# A nanobody interface with a DUF1508 protein

The starting design is a nanobody modelled against the strands and loops of a DUF1508 domain-containing protein from Bacteroidota.

Target: MILEFTDDEITPIHTKNMKREPTFEIARSRDKKYYWNLKASFGQVLLTSGIYSSKDNCIEGIVLSKESIKNSNFLPQQTTNGEYYIVQISIDCQFLSRSEFYSTKESMEIGLIAIKKCIPIADIFEIL

Starting nanobody: QVQLVESGGGLVQAGGSLRLSCAASGFISINSMSYWYRQAPGKEREWVAAILYAGDLIRYADSVKGRFTISRDNAKNTVYLQMNSLKPEDTAVYYCNVRDAERFLEGINYWGQGTQVTVSA

Predicted structure:
């Protein structure tokens, strides 16, 4: 007989039956503020958020990211060195997150497809 | 580092016009995202307009489309909001906001002090 796990000790038991690859991971910045990363399978970071003053605001940012998945919410960009990246904005144009840098426009477009597929299925984890 | 100073607010009759300015002291990247927000008494701050990058993308809230125009003068390091056909519901403190998306983890998110706009009936 396997003992039941408590909510404050481990990941919920029903999530163990399906390997959950994409995650929104909440992390701490150096100045003790919060941000999140959207990670794909094997840990590749697809999106990194801005900085939040509280964990609750960071979680709200993740919820807003999940609500901001239309093409108009993703803005292709170039760095000053000519690399490509994507900025995610909310419906009211608030900055939500930025993608990794891509060397070509084509890899950026493939990256966007991955981002839009991962966001709806990614669960939230907190890194302690 | 960068300081934003709004100006151009004031009292105006309904149907009138005002031009707000947001002057930045210091370097603002061509990759910056510039915004106008407003906050009426007792209400939450709301987004009004955005001009992203070097002016490649311009967006407006539905409530101001066709009446307000955001623009940018890179040589003067200044963002403008031309407000025409003003209505009493446009009464608010207007705030300028600038973000640098390329270096976002450095916490580059600047706000001005605000400028009051009052539209009388």
């Amino acid at each position: 007989m396997i003992l039941e796990f408590t909510d404050d000790e481990i990941t919920p038991i029903h999530t163990k039956n399906m390997k959950r690859e994409p995650t929104f991971e909440i992390a701490r910045s150096r100045d003790k503020k919060y941000y999140w990363n959207l990670k794909a399978s094997f840990g590749q970071v697809l999106l990194t958020s801005g900085i939040y003053s509280s964990k609750d605001n960071c979680i709200e940012g993740i919820v807003l990211s999940k609500e901001s998945i239309k093409n108009s919410n993703f803005l292709p960009q170039q760095t000053t060195n000519g690399e490509y990246y994507i900025v995610q904005i909310s419906i009211d144009c608030q900055f939500l997150s930025r993608s990794e840098f891509y060397s070509t426009k084509e890899s950026m477009e493939i990256g966007l497809i991955a981002i839009k597929k991962c966001i709806p299925i990614a669960d939230i984890f907190e890194i302690l | 580092q960068v300081q934003l100073v709004e100006s151009g607010g004031g009292l105006v009759q309904a149907g009138g016009s005002l031009r707000l300015s947001c002057a930045a002291s210091g370097f603002i990247s061509i990759n910056s995202m510039s915004y106008w927000y407003r906050q009426a008494p007792g209400k939450e701050r709301e987004w009004v307009a955005a001009i992203l990058y070097a002016g490649d993308l311009i967006r407006y809230a539905d409530s101001v489309k066709g009446r307000f125009t955001i623009s940018r003068d890179n040589a003067k390091n200044t963002v403008y909001l031309q407000m025409n056909s003003l209505k009493p519901e446009d009464t608010a403190v207007y705030y300028c906001n600038v973000r640098d998306a390329e270096r976002f983890l450095e916490g580059i998110n600047y706000w001005g002090q605000g400028t009051q706009v009052t539209v009388s009936a």

With each chain numbered sequentially, binder Tyr35 and Tyr37 hydrogen-bond to the target's Cys93–Gln94 loop segment, while CDR3 Phe104 lies against target Thr48–Gly50, Phe95 and Arg98. All structures are predicted, and binding outcomes are computed from them rather than measured.

## CDR1 and CDR2 contacts

N31D alters CDR1 Asn31, which grazes target Gln78–Thr80 and Tyr85. The mutation is predicted to make the binder less potent than the starting design. No reliable pose emerges, leaving the cause unclear.

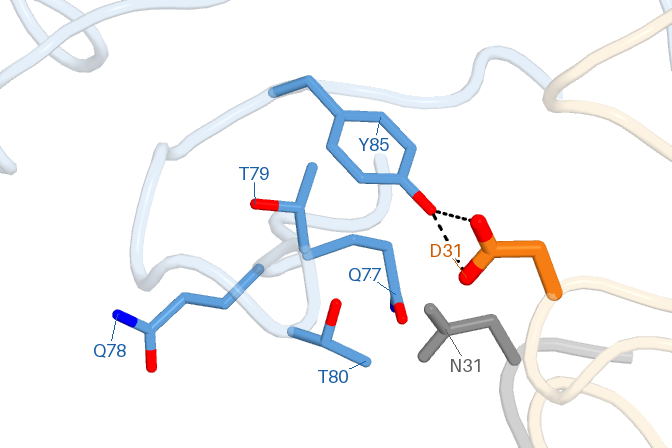
N31D near target Gln78–Thr80 and Tyr85, with the old side chain gray, the new orange and target residues blue. Each close-up shows one of several predicted models, with close polar atoms joined by dashes; the text follows the consensus of the predictions, so the two can differ.

Y35S/Y53G shrinks CDR1 Tyr35, which contacts target Cys93 and hydrogen-bonds to its backbone, and CDR2 Tyr53, which meets target Leu75 and Gln77. In prediction, the pair seems binding-neutral, and the parent sequence stays. Neither replacement keeps steady contact, but new hydrogen bonds to target Ser72 and Tyr85 may compensate.

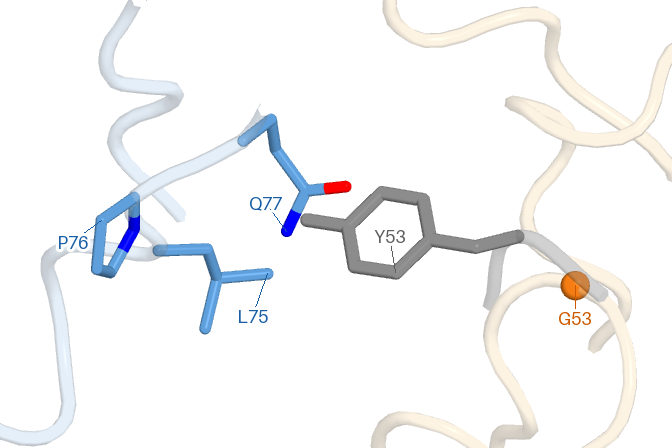
Y53G beside target Leu75, Pro76 and Gln77.

## CDR3 and CDR2 around target Phe95 and Tyr85

R99L replaces CDR3 Arg99, which only brushes target Gln94 and Phe95. With it in place, predicted binding is stronger, and the candidate becomes the parent sequence. Leucine settles against Phe95, suggesting that this aromatic surface suits it better than a long, charged side chain.

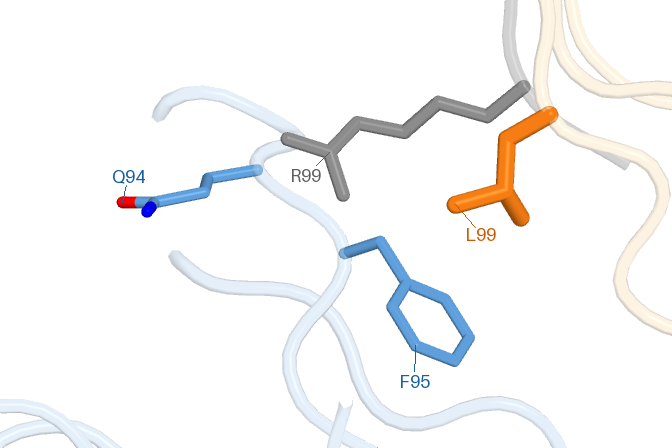
R99L beside target Gln94 and Phe95.

E102L changes CDR3 Glu102, which touches target Thr79 and hydrogen-bonds to Thr80 and, through its own backbone, Arg98. This variant is a weaker predicted binder than the parent sequence. Leucine reaches target Tyr85 and Phe101, but the Thr80 bonds disappear, as does the bond from binder Asn31 to target Gln78. These losses probably outweigh the added packing.

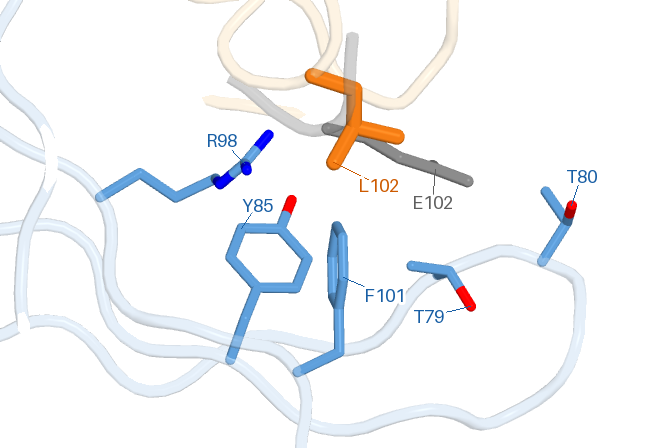
E102L among target Thr79, Thr80, Tyr85 and Phe101.

L52N/L99Q puts amides in place of CDR2 Leu52, which skims target Leu75 and Ile89, and CDR3 Leu99, which rests on target Phe95. Computed affinity increases, and both mutations are kept. Asn52 makes no steady contact, Gln99 stays on Phe95, and binder Asn31 gains a hydrogen bond to target Tyr85. Packing shifts from target Leu75, Gln77 and Val87 toward Cys93 and Gln94, possibly a better fit, though neither mutation can be credited alone.

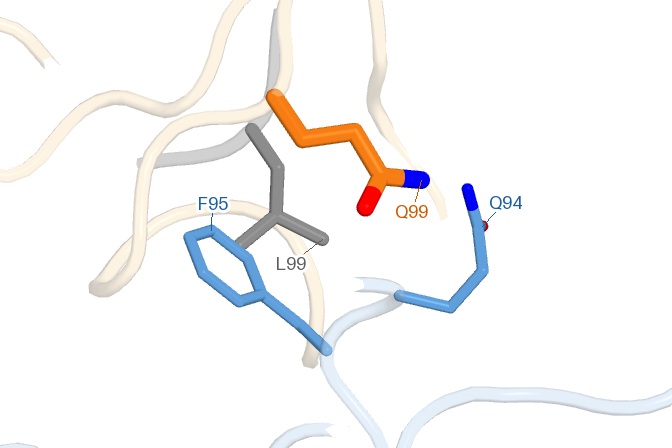
L99Q beside target Gln94 and Phe95.

R59K/E106H alters CDR2 Arg59, which lies against target Cys93, and CDR3 Glu106, which has no stable contact. Predicted binding deteriorates sharply, and the candidate is dropped. It has no dependable pose; lysine may be unable to replace arginine's broad guanidinium group, but His106 could also be responsible.

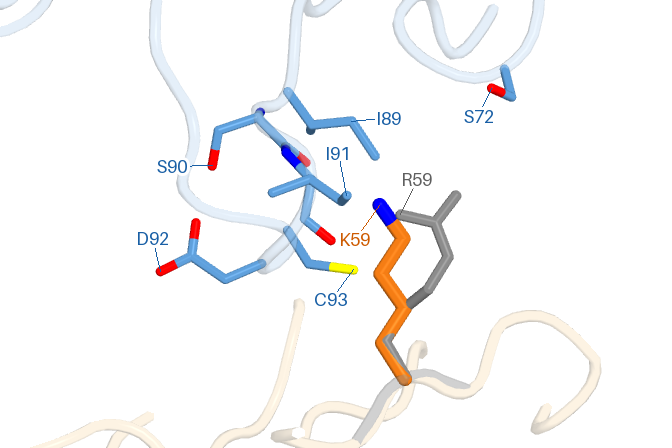
R59K overlaid on the parent pose near target Ser72 and Ile89–Cys93.

E102L returns in a parent sequence where binder Glu102 touches target Thr79 and Tyr85. Here it is predicted to make the binder more potent, and it is retained. Leucine contacts target Tyr85 and Phe101, and binder Ala101 also reaches Tyr85. The bond to target Gln78 is again lost, but this glutamate has no Thr80 bonds to give up, which may explain the reversal.

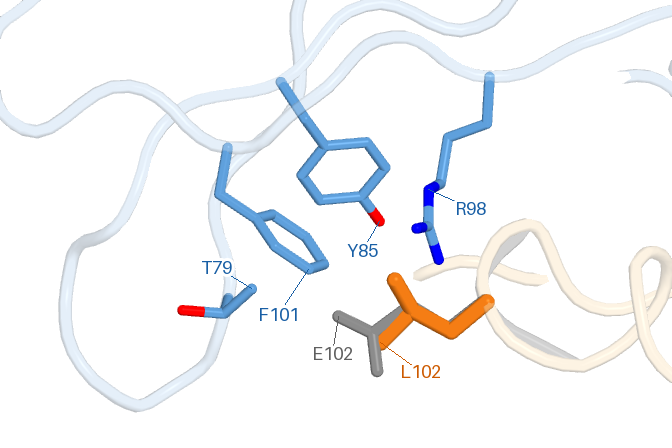
E102L among target Thr79, Tyr85, Arg98 and Phe101.

A101F enlarges CDR3 Ala101, which sits against target Tyr85 and Phe95. The mutation seems to hurt modelled binding and is set aside. The ring adds target Gln77 and Val87 to its contacts, but binder Met33 leaves Phe95 and binder Tyr37 loses its hydrogen bond to target Gln94. The extra bulk plausibly displaces these neighbors.

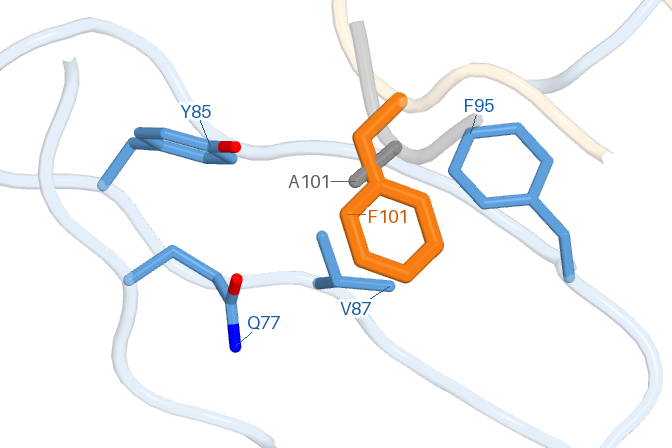
A101F among target Gln77, Tyr85, Val87 and Phe95.

## The flanks of the target Phe95 patch

Q99I/L105M changes CDR3 Gln99, on target Phe95, and CDR3 Leu105, on target Thr48, Ser49 and Arg98. With both in place, predicted binding is far weaker than for the parent sequence. No trustworthy pose shows whether branched isoleucine or flexible methionine is the difficulty.

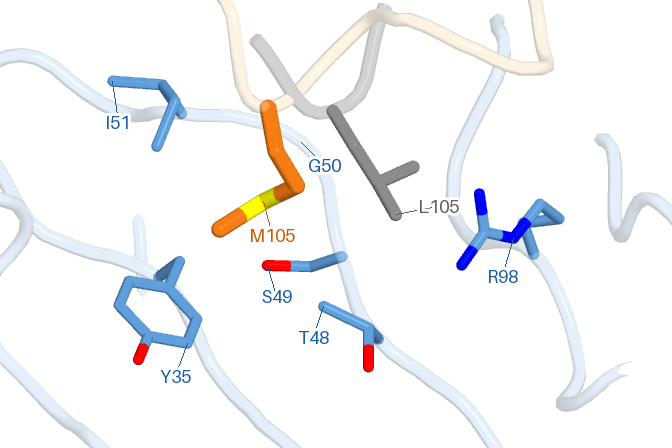
L105M near target Thr48–Ile51 and Arg98.

N31I replaces CDR1 Asn31, now hydrogen-bonded to target Tyr85. Set against the parent sequence, the variant is a much weaker predicted binder and lacks a reliable pose. Isoleucine's side chain cannot hydrogen-bond, and together with N31D this suggests a preference for a neutral amide.

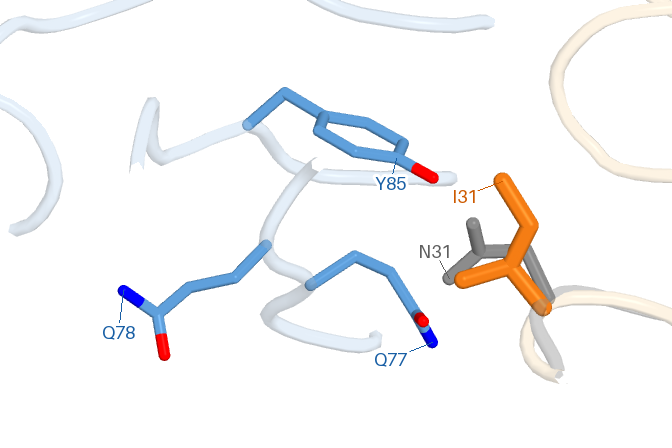
N31I overlaid on the parent pose near target Gln77, Gln78 and Tyr85.

Q99A/N109S shortens CDR3 Gln99, which contacts target Phe95, and CDR3 Asn109, which has no steady partner. As a result, computed affinity increases, and both mutations carry forward. Ala99 still meets Phe95, Ser109 remains uninvolved, and binder Arg59 gains a hydrogen bond to the target Ser90 backbone. Smaller side chains may ease the fit, though their effects are not separated.

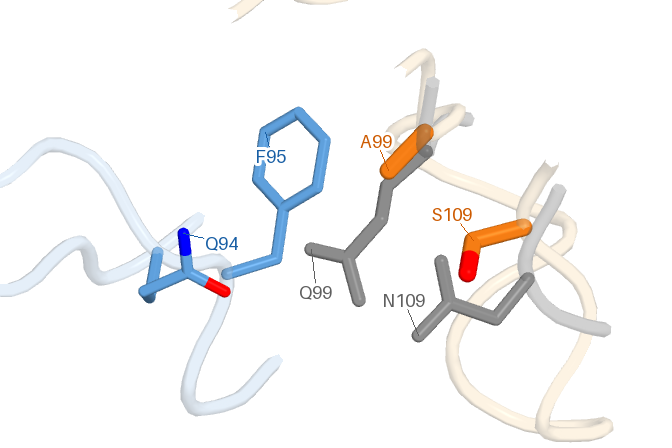
Q99A/N109S, shown with target Gln94 and Phe95.

R59N/D100I changes CDR2 Arg59, which touches target Cys93 and bonds to the Ser72 and Ser90 backbones, and CDR3 Asp100, which grazes target Phe95. Binding is expected to deteriorate greatly, so the parent sequence stands. No credible pose results. Asparagine is probably too short to span those backbones, although Ile100 may contribute.

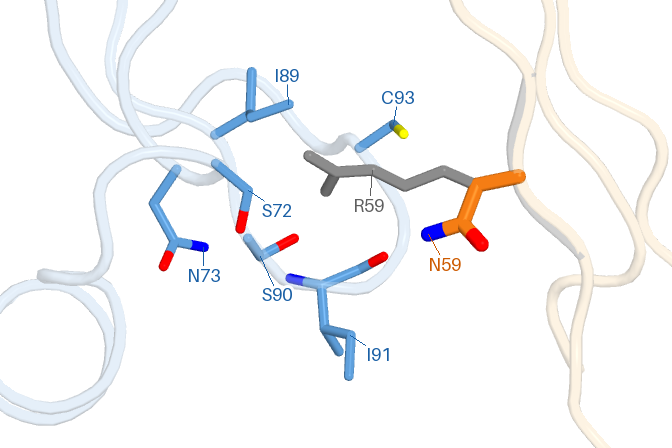
R59N overlaid on the parent pose near target Ser72, Ser90 and Cys93.

A99S/L102K alters CDR3 Ala99, against target Phe95, and CDR3 Leu102, against target Tyr85 and Phe101. The pair is predicted to leave the binder far less potent than the parent sequence. The pose is uncertain, but a hydroxyl and a charge may be poor substitutes for nonpolar groups beside these rings.

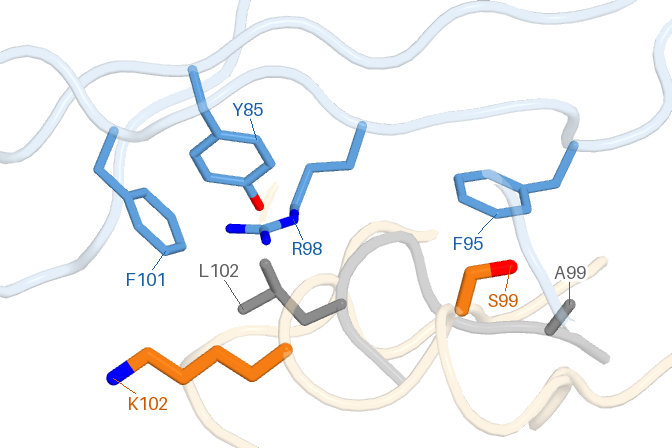
A99S/L102K near target Tyr85, Phe95 and Phe101.

## Along target Cys93–Arg98

F104L replaces CDR3 Phe104, which covers target Gly50 and Phe95–Arg98. The mutation appears to hurt predicted binding and is not kept. Leucine retains target Phe95 and Ser97 and adds Ser49, but loses Gly50, Leu96 and Arg98. Binder Leu105 also leaves target Ser49 and Arg98. A broad, flat ring likely fills this surface better.

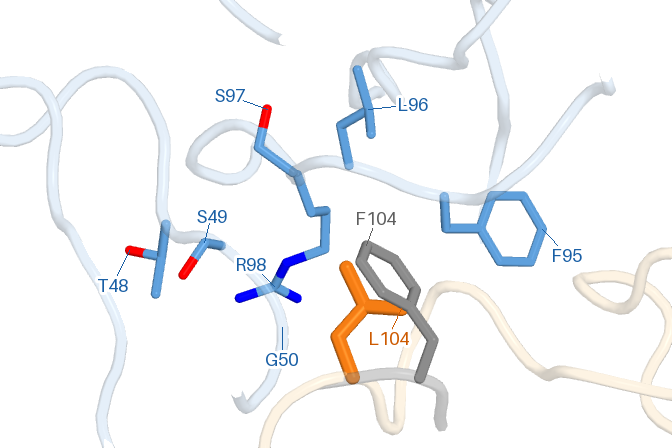
F104L among target Thr48–Gly50 and Phe95–Arg98.

Y35N/G107R changes CDR1 Tyr35, which rests on target Cys93 and bonds to its backbone, and CDR3 Gly107, which brushes target Ile51. With these mutations, modelled binding is much weaker than for the parent sequence. Asn35 scarcely reaches Cys93, and binder Tyr37 loses its bond to target Gln94. Arg107 contacts Ile51 but lies near the positive target Lys33. Since Y35S/Y53G is tolerated in the starting design, charge repulsion may matter alongside the missing tyrosine.

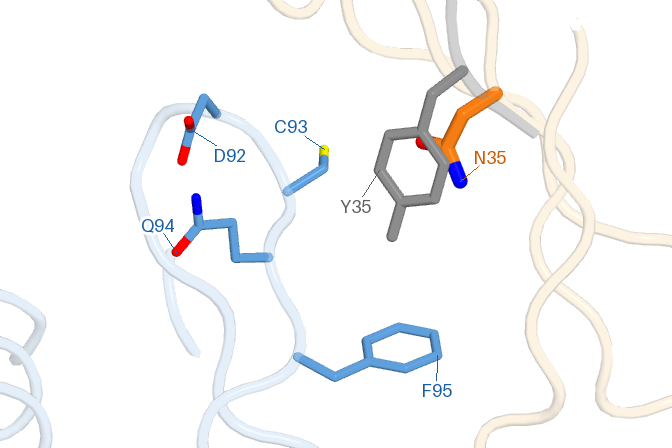
Y35N beside target Asp92–Phe95.

## The whole interface

The best design carries L52N/R99A/E102L/N109S. It has a confidently modelled interface and is predicted to bind far better than the start.

Final nanobody: QVQLVESGGGLVQAGGSLRLSCAASGFISINSMSYWYRQAPGKEREWVAAINYAGDLIRYADSVKGRFTISRDNAKNTVYLQMNSLKPEDTAVYYCNVADALRFLEGISYWGQGTQVTVSA

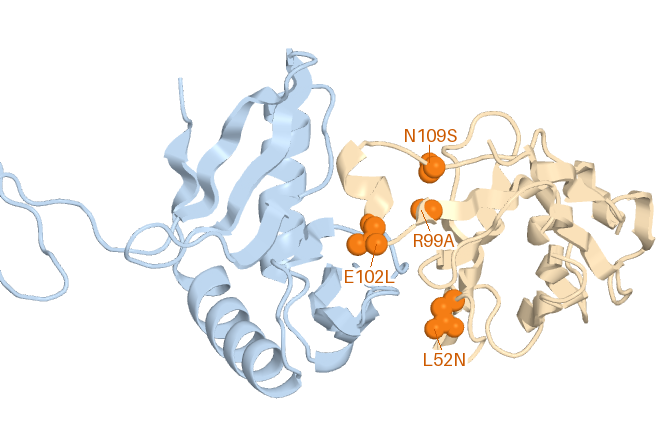
The final complex, with the target pale blue, the binder pale orange and side chains that differ from the start as orange spheres.

The predictions favor a nonpolar CDR3 face matched in size to the target's aromatic surface: alanines at 99 and 101 against target Phe95, and leucine at 102 against target Tyr85 and Phe101, provided it sacrifices no Thr80 bonds. Binder Phe104 and Leu105 extend this face across target Thr48–Gly50 and Phe95–Arg98.

Around it, they favor hydrogen-bonding side chains: binder Asn31 for target Tyr85, binder Tyr35 and Tyr37 for target Cys93 and Gln94, and the long binder Arg59 for the target Ser72 and Ser90 backbones.

They disfavor aspartate or isoleucine at binder position 31, a bulky ring at 101 and leucine at 104. Less certainly, because the evidence comes from paired mutations, they also argue against replacing Arg59 or placing positive charge at 102 or 107.